The binder covers a patch of a hydrogenase maturation protease from the PVC group of bacteria, where helices and loops present both hydrophobic and charged side chains. Every structure and binding outcome here is a computer prediction, not a measurement.

Target sequence: MTSVGKVLLIGFGNPGRLDDGLGPALAEIFEEKSFPGLTIDSNYQLSVEDAASVAENDIVIFADASINGTEPFSFQKLTPKASLTFSTHSIEPDNVLGLAHELFKTKTQGYILGIRGYDFNEFGQYLSEKAKNNLKDAVIFLEQTLTTNNFKEIN

Starting binder: SKKKKEKKREKKAEKIDRKVYEKKKKLKKKYEKVKNSGDPKEYEEALEDLKKLVSIIKFALEFSKSNSDALERLRKILEEVKKEYFN

A model of the two together, with the target as the first chain:
């Protein structure tokens, strides 16, 4: 069995807004699986403090819902954002990764797992059926990735 | 639990604060060195490093989920840097 380095999985999004709960749903699934070297976190949104968690790991995987992305999901390597500009809404994965690199001088490699969702603009603590299928596909992919230690991008 | 999760986040916030403080100390020594040398190019580099620190602190203050003394210390550091080097 190939050992996995220290990996952090951060699932983020709002579980109360239908498919925006895809990131937290993925994180919850992996909490049950007990992968060696895998640390799991789940948040409504990212924060600056996540950079400290990122810096403690060799790899960070950010998982969230994708509104217009590839079905069933995409998996892409992140480039740390050298310029610390901020959006009007929230901090993004490349900002957190960039802050970790700048402040902690870490070489942590980052990826984003974007799981295609469909229903977002309503209140509800459930995933659409199509999103559930995409989540299942993402789970299988991530299990294989962690088991083989092969972080192949899926565009 | 919420209480346990908040405790972990506050610990992470303290790590951010400590790293910012360490970076400020390092840049202050760099600035004092170049101030004595009088080299304009080294001076501009030191100021750019301080500007980057300001950006990091502003970013941390905007997107922190902490409500602790760490945030207040970051705010104090920001004001000191702006006053001492950028007024």
């Amino acid at each position: 069995m190939t050992s996995v380095g220290k990996v952090l999985l951060i699932g983020f999004g709002n579980p109360g807004r239908l498919d925006d709960g895809l990131g937290p749903a993925l994180a919850e699934i992996f909490e049950e699986k007990s992968f060696p070297g895998l640390t799991i976190d789940s948040n409504y949104q990212l924060s600056v403090e996540d950079a400290a968690s990122v810096a403690e790991n060799d790899i960070v995987i950010f998982a969230d819902a994708s509104i217009n992305g590839t079905e069933p999901f995409s998996f892409q390597k992140l480039t740390p954002k050298a310029s610390l500009t901020f959006s009007t809404h929230s901090i993004e994965p490349d900002n957190v990764l960039g802050l970790a690199h700048e402040l902690f001088k870490t070489k942590t490699q980052g990826y984003i797992l974007g799981i295609r969702g469909y229903d977002f603009n309503e209140f509800g603590q459930y995933l659409s059926e199509k999103a559930k299928n995409n989540l299942k596909d993402a789970v299988i992919f991530l299990e294989q990735t962690l088991t083989t230690n092969n972080f192949k991008e899926i565009n | 639990s919420k209480k346990k999760k908040e405790k972990k986040r506050e610990k992470k916030a303290e790590k951010i604060d400590r790293k910012v403080y360490e970076k400020k100390k390092k840049l202050k020594k760099k600035y004092e060195k170049v101030k004595n040398s009088g080299d304009p190019k080294e001076y501009e580099e030191a100021l750019e490093d301080l500007k980057k620190l300001v950006s990091i602190i502003k970013f941390a203050l905007e997107f922190s989920k902490s409500n602790s003394d760490a945030l207040e210390r970051l705010r104090k550091i920001l004001e000191e840097v702006k006053k001492e080097y950028f007024n």

Each design is compared with the working design, the best so far.

## Position 63

Problem: What happens to binding when the binder's phenylalanine 63 changes to histidine?

Solution: It likely falls sharply. Phe63, in the second helix, rests against target Ser90 and Ile91 and forms a backbone hydrogen bond with Val48. With the smaller, more polar histidine, no reliable pose emerges, suggesting that the starting interface depends on this packing.

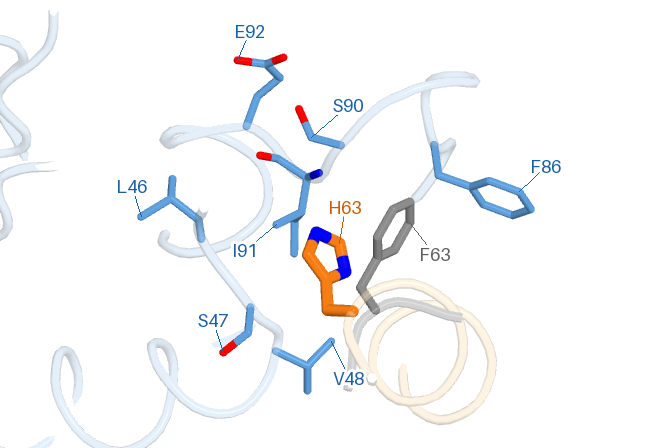
Phenylalanine 63 to histidine, overlaid on the earlier pose near target Val48, Ser90 and Ile91 (old side chain gray, new orange, target blue). Here and below, any dashes link polar atoms that lie close in one sampled model; a bond that most other predictions lack is treated as absent in the text.

## Position 9

Problem: Would arginine 9 to glutamine bind better or worse?

Solution: Neither; the prediction is about the same. Both side chains lie against target Glu49 from the first helix, so the positive charge seems dispensable. Arg9 stays.

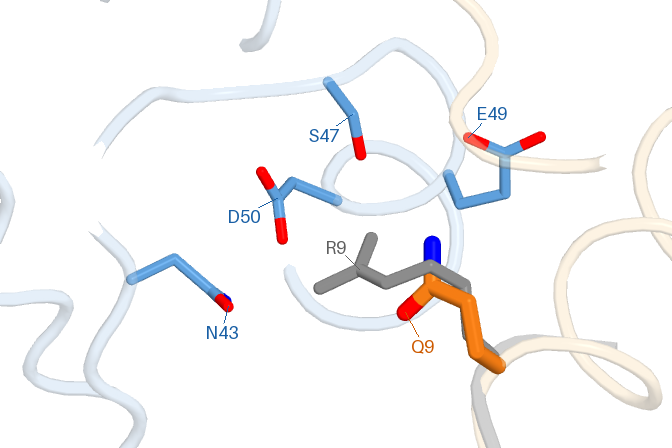
Arginine 9 to glutamine beside target Glu49 and Asp50.

## Position 59

Problem: What would you expect from phenylalanine 59 to leucine?

Solution: Expect much weaker binding. Phe59, in the second helix, contacts target Val48, Ile91 and Asn95, while the leucine variant has no dependable pose. Leucine is also hydrophobic but may be too small to span these residues.

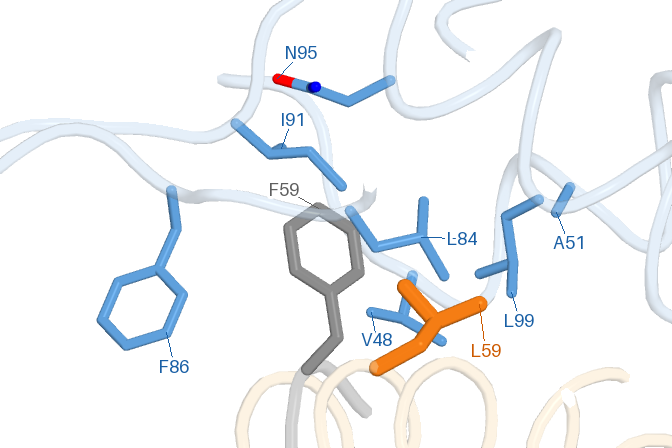
Phenylalanine 59 to leucine, overlaid on the earlier pose near target Val48, Ile91 and Asn95.

## Positions 60 and 65

Problem: Can I combine alanine 60 to isoleucine with lysine 65 to alanine without losing binding?

Solution: Yes, predicted binding improves, and this becomes the working design. In the second helix, Ala60 touches target Val48, whereas the larger Ile60 reaches hydrophobic Leu99. In the following loop, Ala65 gives up lysine's contacts with target Gln45 and Ser47 but keeps the backbone hydrogen bond to Glu49. This design alone cannot credit either substitution.

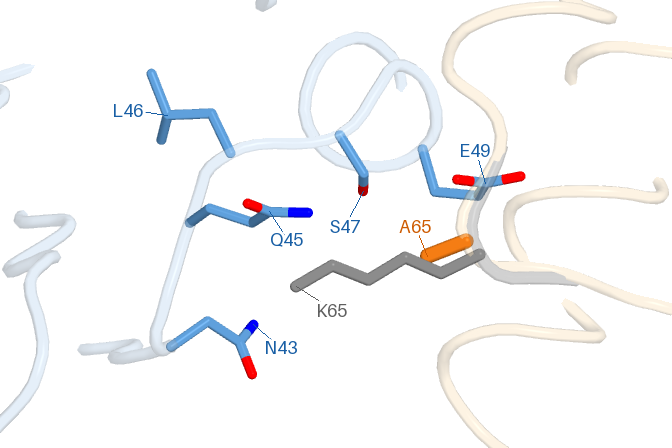
Lysine 65 to alanine near target Gln45, Ser47 and Glu49.

## Position 56

Problem: What does isoleucine 56 to methionine do to binding?

Solution: It likely goes up, and Met56 is carried forward. From the second helix, Ile56 only grazes target Leu84, Leu99 and Glu102. Methionine settles against Leu99 and Glu102, probably because its longer, flexible chain bridges the gap.

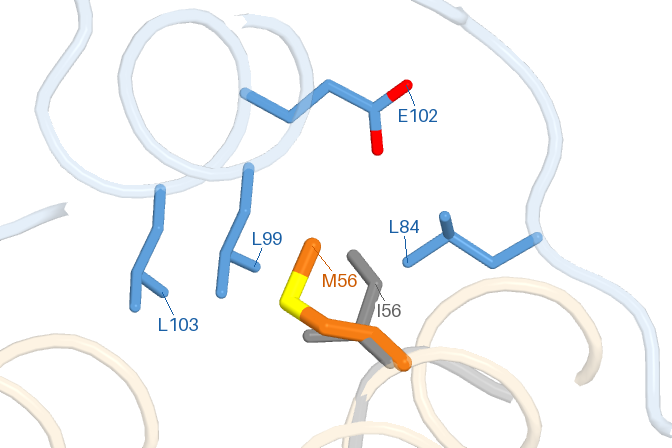
Isoleucine 56 to methionine among target Leu84, Leu99 and Glu102.

## Position 63

Problem: Is phenylalanine 63 to tryptophan better or worse?

Solution: Neither; modelled binding is similar, so Phe63 stays. Tryptophan keeps the backbone bond to target Val48 and the packing on His89, Ser90 and Ile91, and adds Thr88. This loop apparently accommodates a larger ring without rewarding it.

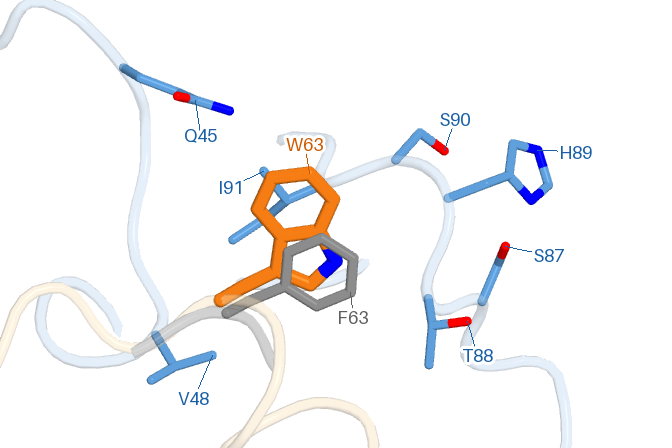
Phenylalanine 63 to tryptophan beside target Val48 and Thr88 through Ile91.

## Position 64

Problem: What should I expect from serine 64 to asparagine?

Solution: Probably weaker binding, so Ser64 stays. This loop serine hydrogen-bonds to target Glu49, whereas asparagine merely brushes Ser47, Val48 and Glu49. Neighboring binder residues gain contacts, but these seem not to replace the well-placed hydroxyl.

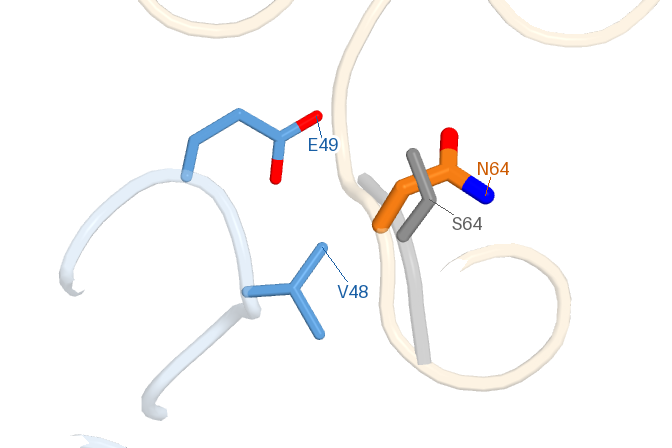
Serine 64 to asparagine near target Val48 and Glu49.

## Position 63

Problem: Can I change phenylalanine 63 to glutamate without losing binding?

Solution: No, binding likely drops steeply. The ring's contacts with target His89, Ser90 and Ile91 give way to no trustworthy pose. Glutamate lacks a flat packing face, and its charge would probably be costly to bury beside Ile91.

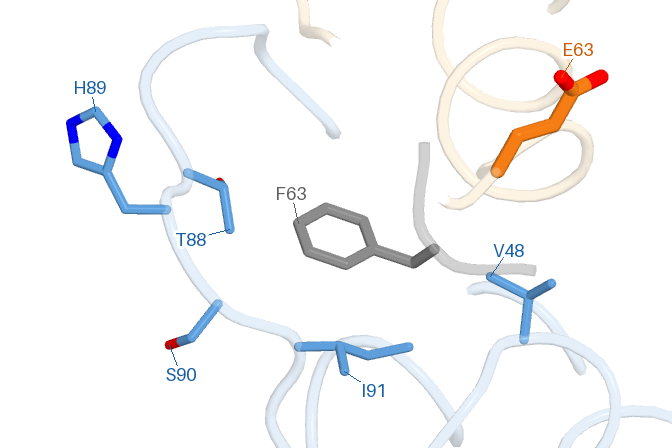
Phenylalanine 63 to glutamate, overlaid on the earlier pose near target Val48, Ser90 and Ile91.

## Position 65

Problem: What happens to binding with alanine 65 to lysine?

Solution: It likely stays put, and Ala65 remains. The restored lysine hydrogen-bonds to target Gln45 and touches Ser47, while either residue's backbone bonds to Glu49. This side chain seems to matter little, pointing to Ile60 as the source of the earlier paired gain.

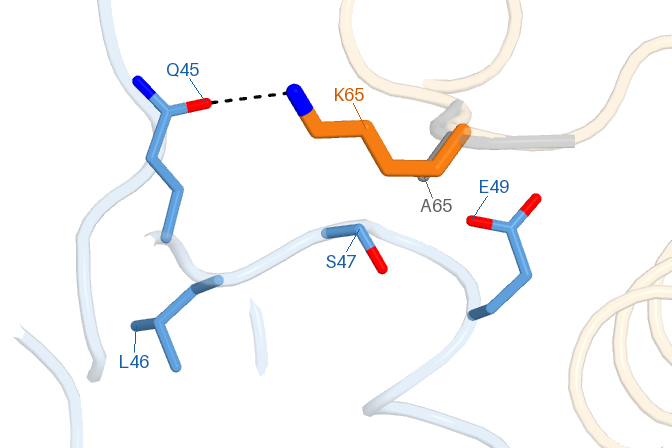
Alanine 65 to lysine near target Gln45, Ser47 and Glu49.

## Position 63

Problem: Would phenylalanine 63 to leucine bind better or worse?

Solution: Far worse, by prediction, so Phe63 stays. Leucine still meets target His89, Ser90 and Ile91, but the backbone bond to Val48 disappears, as does binder Ile16's contact with that valine. A ring may seat the backbone in a way that a branched chain cannot.

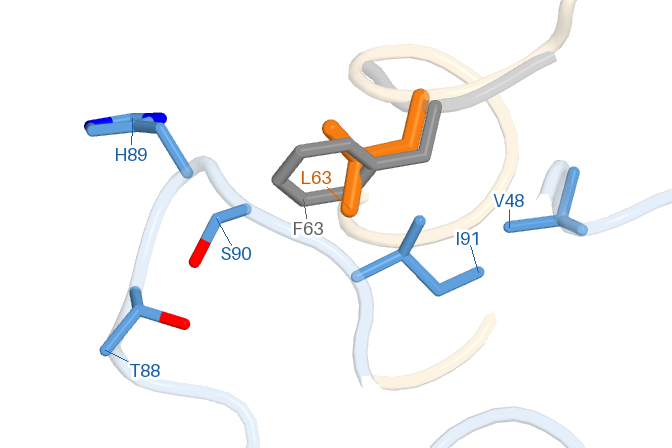
Phenylalanine 63 to leucine beside target Val48, His89, Ser90 and Ile91.

## Position 13

Problem: What would you expect from alanine 13 to glutamate?

Solution: Expect weaker binding; Ala13 stays. This first-helix alanine sits against target Glu49. Glutamate keeps the contact but brings two negative charges together, and they probably repel.

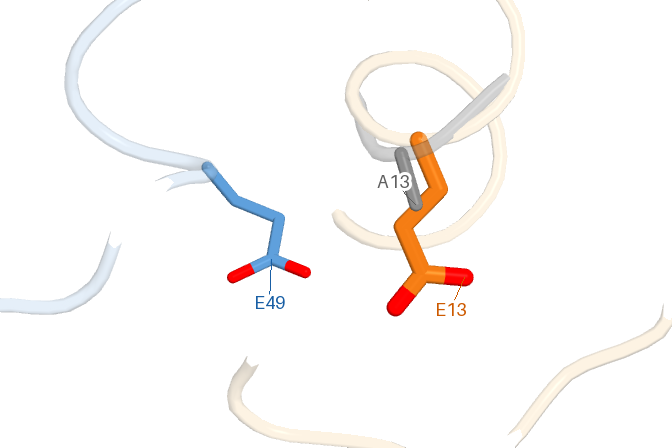
Alanine 13 to glutamate beside target Glu49.

## Positions 15 and 23

Problem: Can I pair lysine 15 to glutamate with lysine 23 to leucine without losing binding?

Solution: No, predicted binding falls greatly, and both first-helix lysines stay. Lys15 forms a salt bridge with target Glu56, whereas Glu15 touches Ala52 and faces Glu56 with a like charge. Leu23 trades lysine's proximity to target Lys105 for packing on Leu103. Binder Lys5 also loses its hydrogen bond to target Ser42. The charge reversal is a plausible cause, but the pair leaves the blame unassigned.

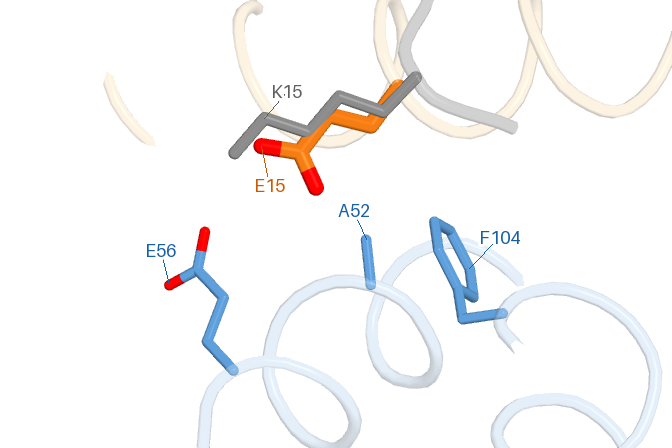
Lysine 15 to glutamate near target Ala52, Glu56 and Phe104.

## Position 63

Problem: What does phenylalanine 63 to histidine do in the current working design?

Solution: Binding likely holds level, and Phe63 stays. Histidine loses contact with target His89 but keeps Ser90, Ile91 and the backbone bond to Val48. The same substitution fares far worse in the starting binder, so the interface with Ile60, Met56 and Ala65 may be sturdy enough to tolerate a smaller ring.

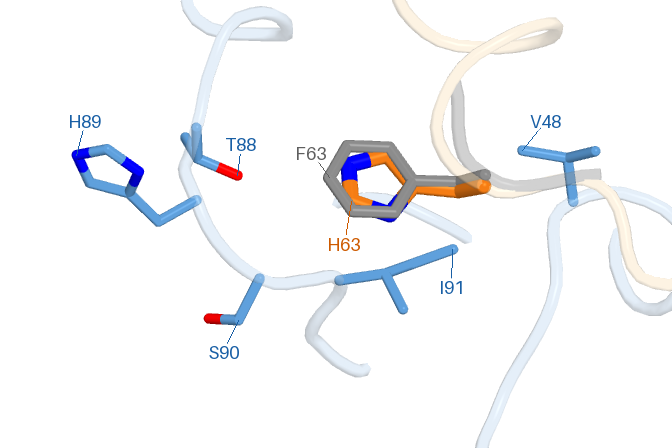
Phenylalanine 63 to histidine beside target Val48, Ser90 and Ile91.

## Position 23

Problem: Is lysine 23 to tyrosine better or worse?

Solution: It is predicted to be much worse, so Lys23 stays. Tyrosine removes a like-charge pairing with target Lys105 and rests on Leu103, which sounds favorable and does not explain the drop. Elsewhere, binder Arg9 and Ala13 leave target Glu49, and Lys12 gains salt bridges with Asp41 and Asp50. The first helix may have shifted, so Leu23 may also have contributed to the earlier paired loss.

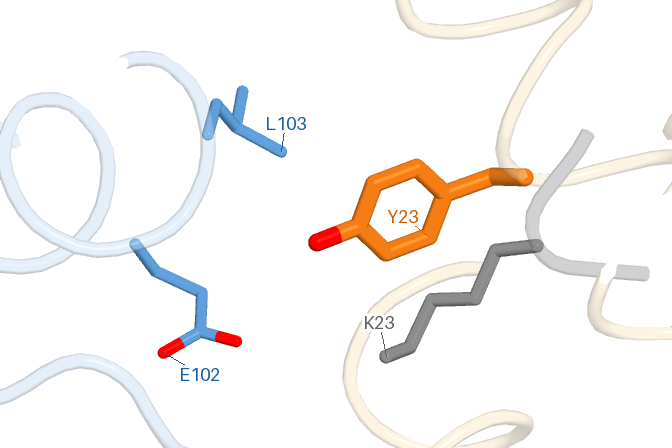
Lysine 23 to tyrosine near target Glu102 and Leu103, with the old binder overlaid on the new pose.

## Position 52

Problem: What should I expect from lysine 52 to glycine?

Solution: Probably stronger binding, and Gly52 is kept. Lys52, in the second helix, makes no consistent target contact, whereas glycine's backbone hydrogen-bonds to target Ser83. Binder Ser55 also gains hydrogen bonds to the backbones of Ser83 and Phe86 and packs against Leu84. Removing the side chain seems to let the helix approach more closely.

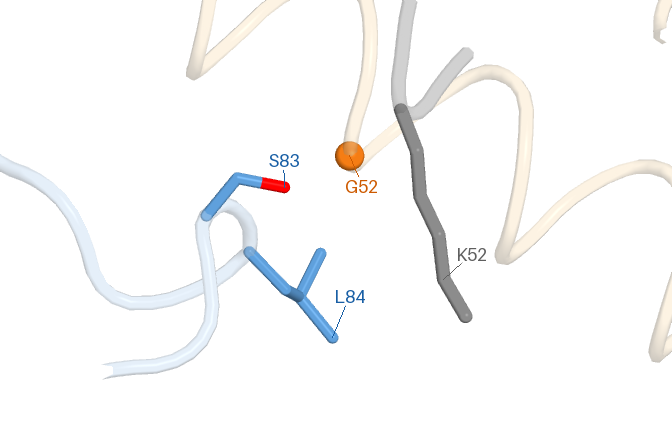
Lysine 52 to glycine near target Ser83 and Leu84.

## What this target wants

The best design carries Gly52, Met56, Ile60 and Ala65. It has a confidently modelled interface and is predicted to bind far better than the starting binder.

Final binder: SKKKKEKKREKKAEKIDRKVYEKKKKLKKKYEKVKNSGDPKEYEEALEDLKGLVSMIKFILEFSASNSDALERLRKILEEVKKEYFN

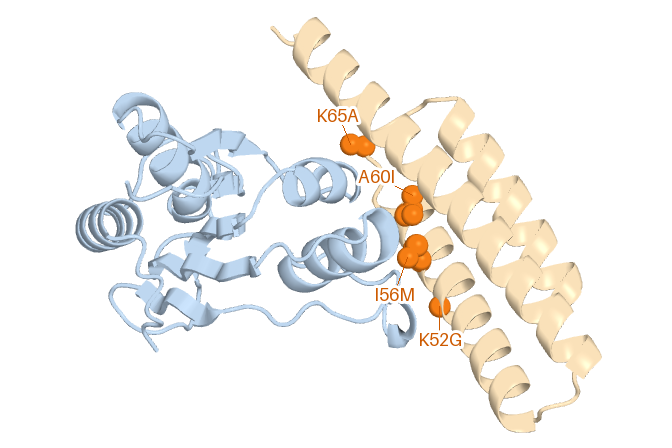
The final complex, with the target pale blue, the binder pale orange and the changed side chains as orange spheres.

The predictions favor a hydrophobic face on the binder's second helix: Phe59 against target Val48 and Ile91, with Met56 and Ile60 reaching Leu99. Position 63 wants an aromatic ring, with phenylalanine more dependable than histidine and tryptophan no better. Glycine at 52 appears to make room for backbone hydrogen bonds around target Ser83.

On the first helix, Ile16, Lys19 and Val20 cover target Leu103, though none is varied here. The predictions favor keeping Lys15 opposite target Glu56, and Ala13 and the loop's Ser64 beside Glu49, while positions 9 and 65 tolerate the substitutions tried. They argue against leucine at 59 or 63, glutamate at 63, acidic side chains facing the target's glutamates, and bulky hydrophobic replacements for Lys23.